User: My target is the ArnR1-like winged helix-turn-helix domain-containing protein from a Candidatus Aenigmatarchaeota archaeon: MSRIPKESIYILRKLYTWNRIGNKYINVHYVFRAFPKRLRNKKLFKEWVNELVKLELVLLHKNGECISLNKHKLGEIESLIYS

My starting design is an antibody Fv: VH: QVQLQESGPGLVKPSETLSLTCTVSGGSIIEFGSSWGWIRQPPGKGLEWIGSISEFGVISYNPSLKSRVTISVDTSKNQFSLKMNSMTAADTAVYYCARRDYLDDDEDSEDPIRAFAYWGQGTLVTVSS VL: QSALTQPPSVSGAPGQRVAISCTGSSANIGAGDPVHWYQQLPRTAPKLLIYGNNKRPSGVPDRFSGSQSGTSASLVITGLQPEDEADYFCQSFDDSGEDYVFGTGTKVTVL

Predicted complex (target, then binder):
Amino acid sequence: MSRIPKESIYILRKLYTWNRIGNKYINVHYVFRAFPKRLRNKKLFKEWVNELVKLELVLLHKNGECISLNKHKLGEIESLIYS
Amino acid sequence: QVQLQESGPGLVKPSETLSLTCTVSGGSIIEFGSSWGWIRQPPGKGLEWIGSISEFGVISYNPSLKSRVTISVDTSKNQFSLKMNSMTAADTAVYYCARRDYLDDDEDSEDPIRAFAYWGQGTLVTVSS
Amino acid sequence: QSALTQPPSVSGAPGQRVAISCTGSSANIGAGDPVHWYQQLPRTAPKLLIYGNNKRPSGVPDRFSGSQSGTSASLVITGLQPEDEADYFCQSFDDSGEDYVFGTGTKVTVL
């Protein structure tokens, strides 16, 4: 069982709050820019997105330039956001 | 500054496989914010996108070429490569590797604004008996 | 659409204005996918000239400008100079094919 870093949950919370679910995708770099300045690490952010995609919580769109939440995993996503 | 250099054979026989490598210097190919691609140009003609690799490892291909193209990455050598099977005379072209990068305004836009900002010098591949 | 349509050639005298059209469809330019422009001098690699419809990278003179409307885009060169003689290509993303599409290319001739 891999543990999801707290910063990865921030990605889920942002996408959820912005209603970016299913095909309502958004520029992945816009999500990065929304992080607090102290948490903006490009290498870690890439790793966090990759892990969420492997877990099927986040979907990639537009040749990997955009992301959204997987609508079929909303129950799991909500459990992570509100825990 | 990021620099790209294509390498590989300049002559390929019909029906054989083309193998090209792009060596990247001045930056990492796994760096967040960039994607890497192959584009070709037949002599005296226009540009055709072949395929790309995103910073997340998503590989995308031109639908008209997809059945015979493979793009791969060697992170230890900071290289990405193109293989194209079943070459014909119609595949004679200058082959470029390029970096597609976000520019200053992309971070502030909900839609991505990325362009092919860095290009290699190109390598001519001739398909001839 | 597998390619964006451009006129094959345009020409002008030094100091004149030329415009290059780039016609796409509702699946690319008309869907809001940005248009980029590349200048290609003879026997050289393309060079990014305009990105994001109308933005100039550092080092590109302000006599080059771009615009987009509907399913089409335009590159305008004012104060045409001999060194502007080159091929010019537009480029966008096509949502239906999920591929990067280039224009057919325009040769600019300085008379």

How does it sit on the target?

Model: All structures and binding effects here are computed predictions, not measurements. Numbering runs sequentially along each chain.

VH F32 in CDR-H1 nestles among target V28, H29, F32, K42, F45 and K46, while VH F56 in CDR-H2 lies against target V28, K46, V49 and L60. Target E65 forms a salt bridge with VH R100 and a hydrogen bond with VL Y100, and target K62 pairs with VL D33. This design is our first reference.

User: Does VH E55->R strengthen the hold on the target?

Model: No, predicted binding gets far weaker. The CDR-H2 glutamate has a backbone hydrogen bond with target K46, whereas the arginine design finds no reliable pose. A longer, positive side chain may be unwelcome near that lysine.

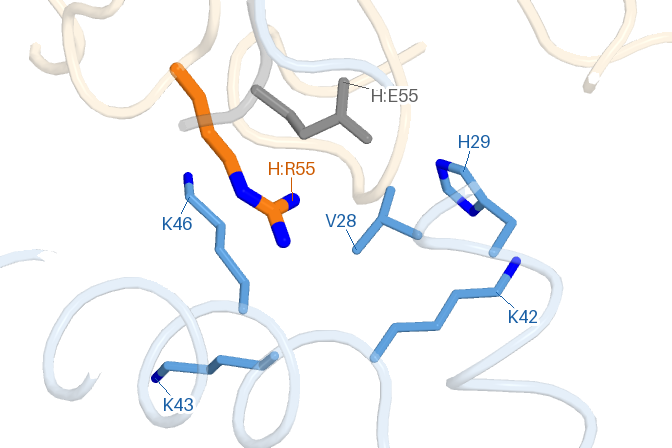
VH E55->R is overlaid on the reference pose, with the old side chain gray, the new one orange, and target residues, including K42, K43 and K46, blue. Dashes in these pictures mark polar contacts in a single prediction; the discussion ignores those that don't recur across predictions.

User: Is VH S109->D better, worse or the same as the reference?

Model: About the same, by prediction. The CDR-H3 serine only grazes target Y30, and aspartate finds no lasting partner, so this position seems to contribute little.

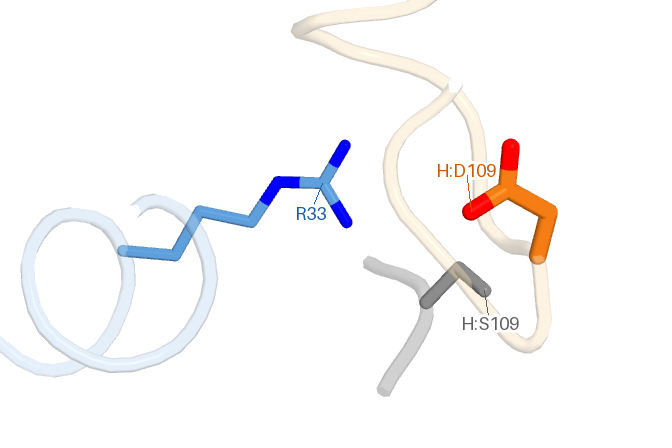
VH S109->D is shown with target R33, the reference overlaid on the new pose.

User: Would VL F93->W disrupt binding?

Model: Yes, modelled binding is weaker. This CDR-L3 phenylalanine rests against target K62 and N63. With tryptophan the pose becomes uncertain, perhaps because the larger ring fits poorly there.

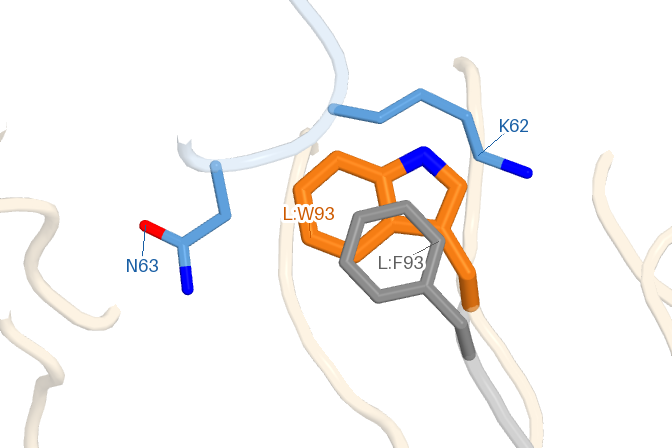
VL F93->W is shown beside target K62 and N63.

User: Does VL F93->L strengthen binding?

Model: No, it is predicted to be far weaker, with no dependable pose. Leucine is hydrophobic but lacks a flat ring. Since tryptophan also loses, the surface at target K62 and N63 seems to prefer phenylalanine's size and shape.

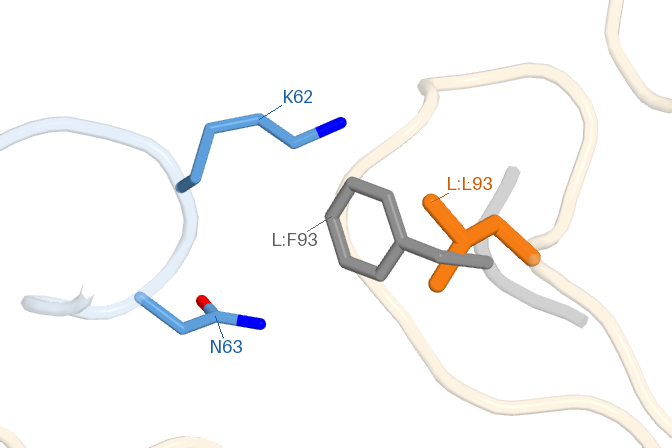
VL F93->L is shown beside target K62 and N63.

User: How does VH S54->L compare with the reference?

Model: It is predicted to be worse. The small CDR-H2 serine brushes target N63 and G64, and the leucine design cannot be placed confidently. There may be too little room beside that target loop.

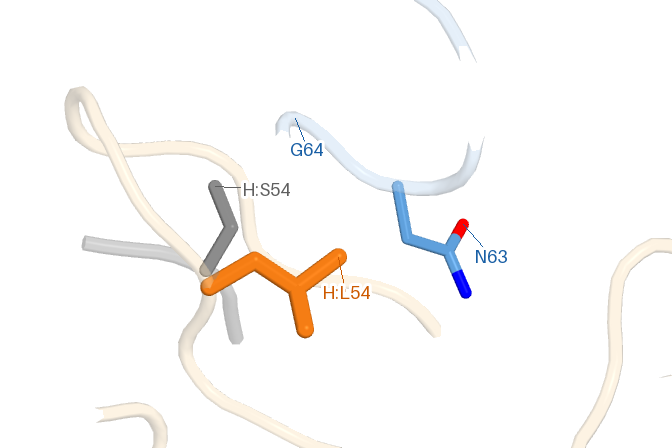
VH S54->L appears next to target N63 and G64.

User: Would VH Y102->F disrupt binding?

Model: No, computed binding looks undisturbed. Either ring at this CDR-H3 position leans on target H29, suggesting that the hydroxyl is dispensable. The reference keeps tyrosine.

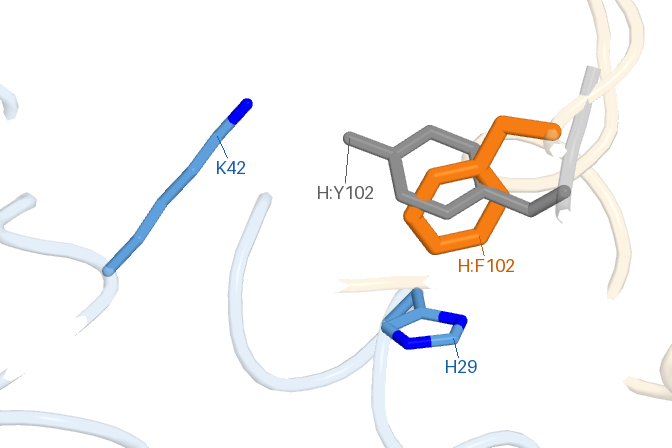
VH Y102->F appears with target H29 and K42.

User: Do VH R100->F and VH R114->P together strengthen the hold?

Model: No, predicted binding stays roughly where it was. In CDR-H3, R100 loses its salt bridge to target E65 and R114 its packing there, and both replacements only skim that glutamate. New hydrogen bonds may compensate: VH D105 reaches target H29, while VH D104 and E110 have backbone bonds with target R33. Neither substitution is kept.

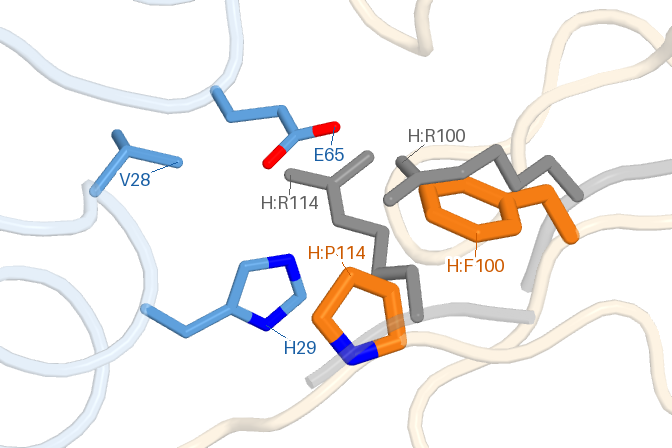
VH R100->F and R114->P are shown with target V28, H29 and E65.

User: Is VH R114->K better, worse or the same?

Model: About the same in the predictions. Lysine preserves the packing against target E65 and adds a salt bridge to it. VH E31 also pairs with target K42, and VH S54 meets target G64. The contacts do not explain why these additions bring no clear gain.

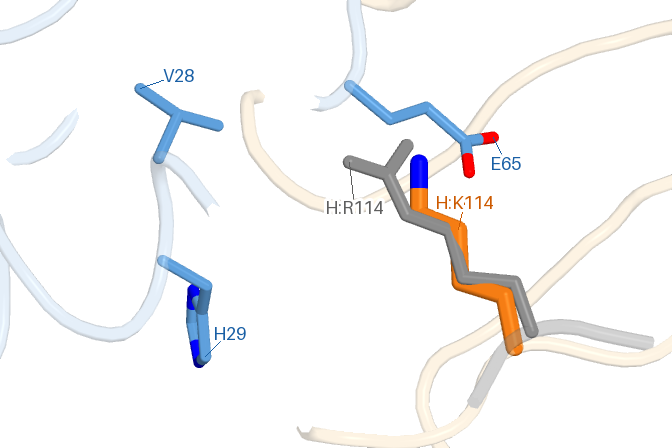
VH R114->K is shown with target V28, H29 and E65.

User: Would VH R114->H with VL F93->S disrupt binding?

Model: Yes, severe disruption is predicted. The original residues lie against target E65 and against target K62 and N63, respectively, and the new design has no trustworthy pose. Losing the VL ring is a plausible cause, given the other substitutions there, but this pair does not isolate it.

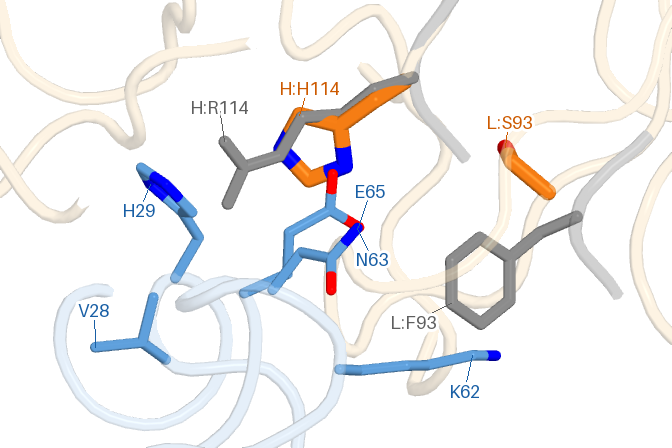
VH R114->H and VL F93->S are overlaid on the reference pose near target K62, N63 and E65.

User: Does VH Y102->F with VL Y100->L strengthen binding?

Model: No, modelled binding gets far weaker, and the pose is unresolved. VH Y102->F alone is neutral and keeps its contact with target H29, so suspicion falls on VL Y100->L in CDR-L3. Leucine cannot supply tyrosine's hydrogen bond to target E65.

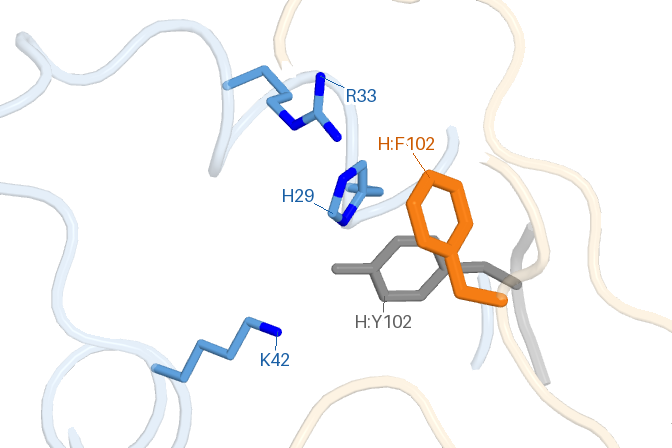
VH Y102->F is shown with target H29, R33 and K42.

User: Is VH F32->Y better, worse or the same?

Model: Far better, by prediction. The ring keeps the same target neighbours and gains hydrogen bonds to target H29 and its backbone, plus a backbone-to-backbone bond with target K42. The added hydroxyl probably satisfies polar groups without sacrificing packing.

Elsewhere, VH E31 settles against target K42 and VH E110 gains a backbone hydrogen bond with target R33, while VL F93 leaves target N63. This design becomes the reference.

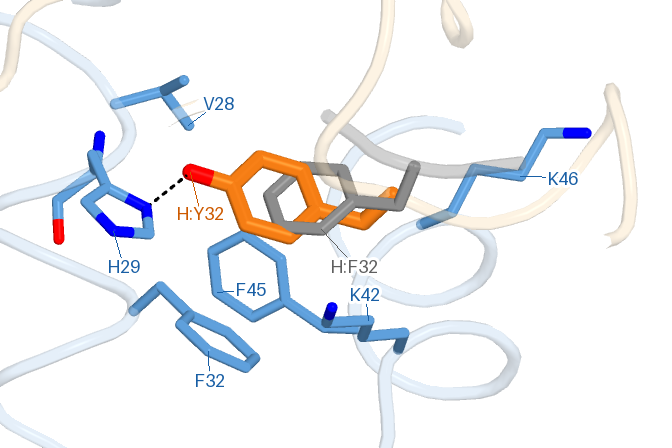
VH F32->Y sits among target V28, H29, F32, K42, F45 and K46.

User: Would VH E55->Q disrupt binding?

Model: No, it enhances predicted binding. In the current reference, glutamate hardly reaches target K46, whereas glutamine hydrogen-bonds to the backbone of target G64. Its amide is similar in size but neutral and able to donate a hydrogen bond, which may suit that backbone.

Neighbouring VH F56 gains packing with target F45 and G64 and a backbone hydrogen bond with target N50. VH Y32 loses its bond to the target H29 backbone, and VH V58 leaves target N63 and G64. The reference now carries VH Y32 and Q55.

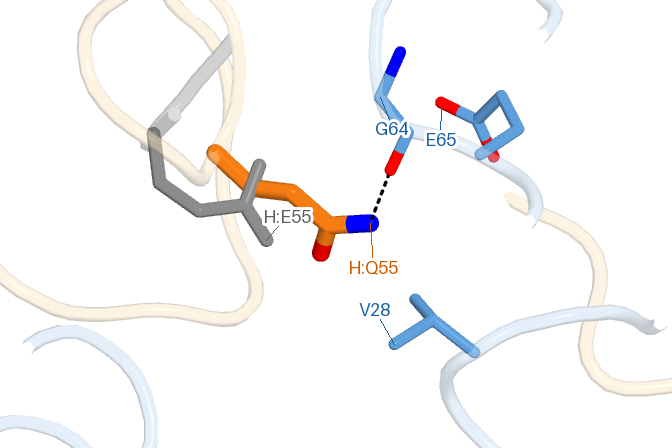
VH E55->Q appears with target V28, G64 and E65.

User: Does VH Q55->Y strengthen the hold?

Model: No, computed binding gets far weaker. The amide that bonds to target G64 is gone, and no convincing pose emerges. Together with the arginine result, this suggests the position tolerates bulk poorly.

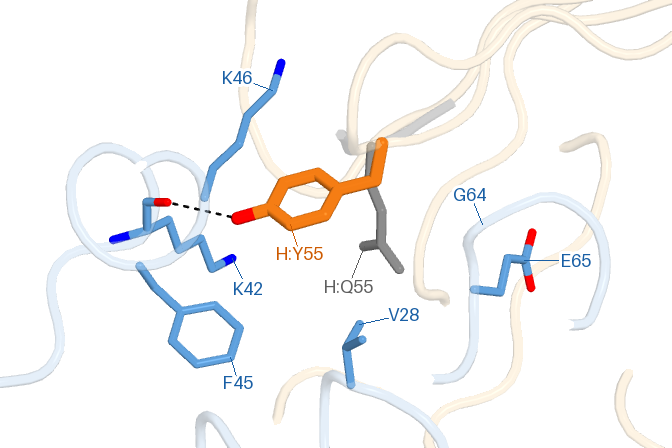
VH Q55->Y is shown with target residues including F45, K46 and G64.

User: How does VH G57->R compare with the reference?

Model: It is predicted to be far worse. This CDR-H2 glycine lies just within reach of target K46, and arginine leaves the pose in doubt. Crowding, charge repulsion or lost backbone flexibility could each be responsible.

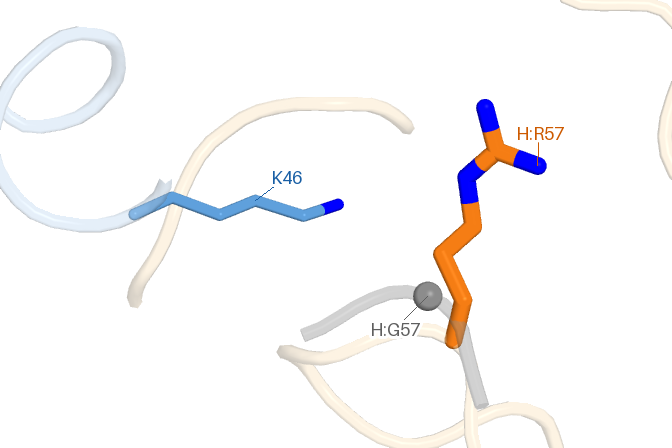
VH G57->R appears beside target K46.

User: Would VH Y32->F with VH Q55->F disrupt binding?

Model: Yes, predicted binding falls sharply, with no reliable placement. Phenylalanines lack the groups that hydrogen-bond to target H29 and G64. Both changes probably cost something, though their shares cannot be separated.

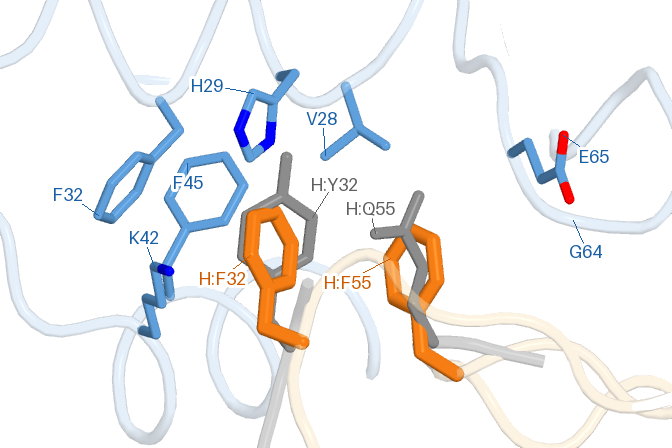
VH Y32->F and Q55->F are shown with target residues including H29, F45 and G64.

User: Do VH R100->K and VH R114->M together strengthen binding?

Model: Yes, they strengthen modelled binding. In the current reference, both arginines form salt bridges with target E65. Lysine maintains its bridge, while methionine packs against the glutamate, so a single positive partner may suffice.

The rest of CDR-H3 also changes partners. VH D105 hydrogen-bonds to target H29, and VH D108 bridges to target R33 and R40, as VH E107 loses its bridges to target K37 and R40. VL F93 also loses packing against target N63. Neither substitution can take sole credit, and both are kept.

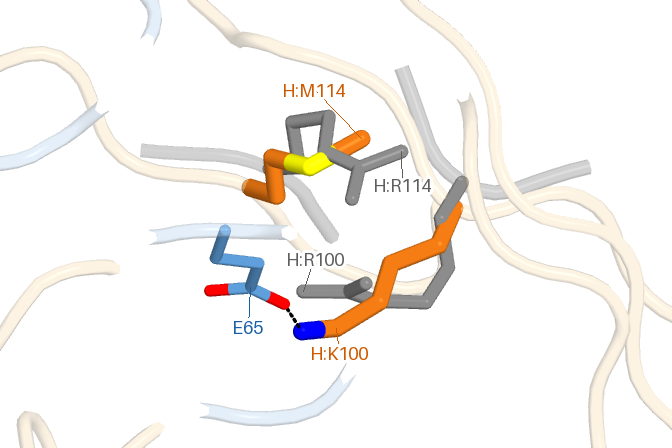
VH R100->K and R114->M appear beside target E65.

User: Which design is best overall?

Model: The one carrying VH F32->Y, E55->Q, R100->K and R114->M. It is predicted to bind far better than the start, with a confidently modelled interface.

Its sequences are: VH: QVQLQESGPGLVKPSETLSLTCTVSGGSIIEYGSSWGWIRQPPGKGLEWIGSISQFGVISYNPSLKSRVTISVDTSKNQFSLKMNSMTAADTAVYYCARKDYLDDDEDSEDPIMAFAYWGQGTLVTVSS VL: QSALTQPPSVSGAPGQRVAISCTGSSANIGAGDPVHWYQQLPRTAPKLLIYGNNKRPSGVPDRFSGSQSGTSASLVITGLQPEDEADYFCQSFDDSGEDYVFGTGTKVTVL

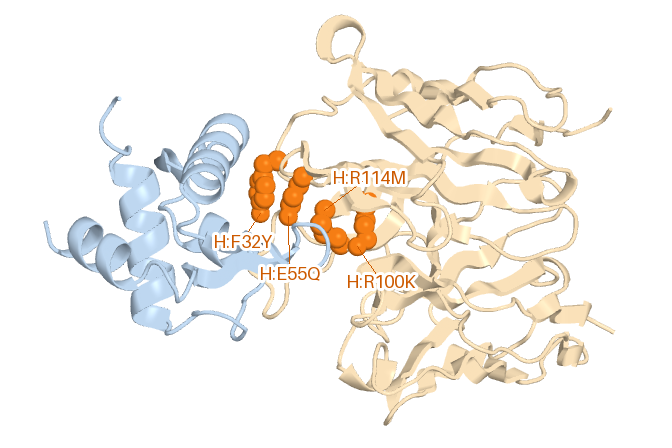
The whole final complex shows the target in pale blue and the binder in pale orange, with side chains that differ from the start as orange spheres.

User: What does this target want from a binder?

Model: The predictions favor aromatic packing against the target's helices, with tyrosine at VH 32 also hydrogen-bonding to target H29. VH F56 packs broadly nearby, though no substitution tests it. A neutral amide suits VH 55, phenylalanine suits VL 93 beside target K62, and either tyrosine or phenylalanine serves at VH 102.

Around target E65, they favor tyrosine at VL 100 and the combination of lysine at VH 100 with methionine at VH 114. Acidic VH D108 meets target R33 and R40, and VL D33 and D95 meet target K62, although these pairings are also untested.

The changes to avoid, by prediction, are bulky side chains at VH 54, 55 and 57, a larger or smaller residue at VL 93, and probably the loss of tyrosine at VL 100.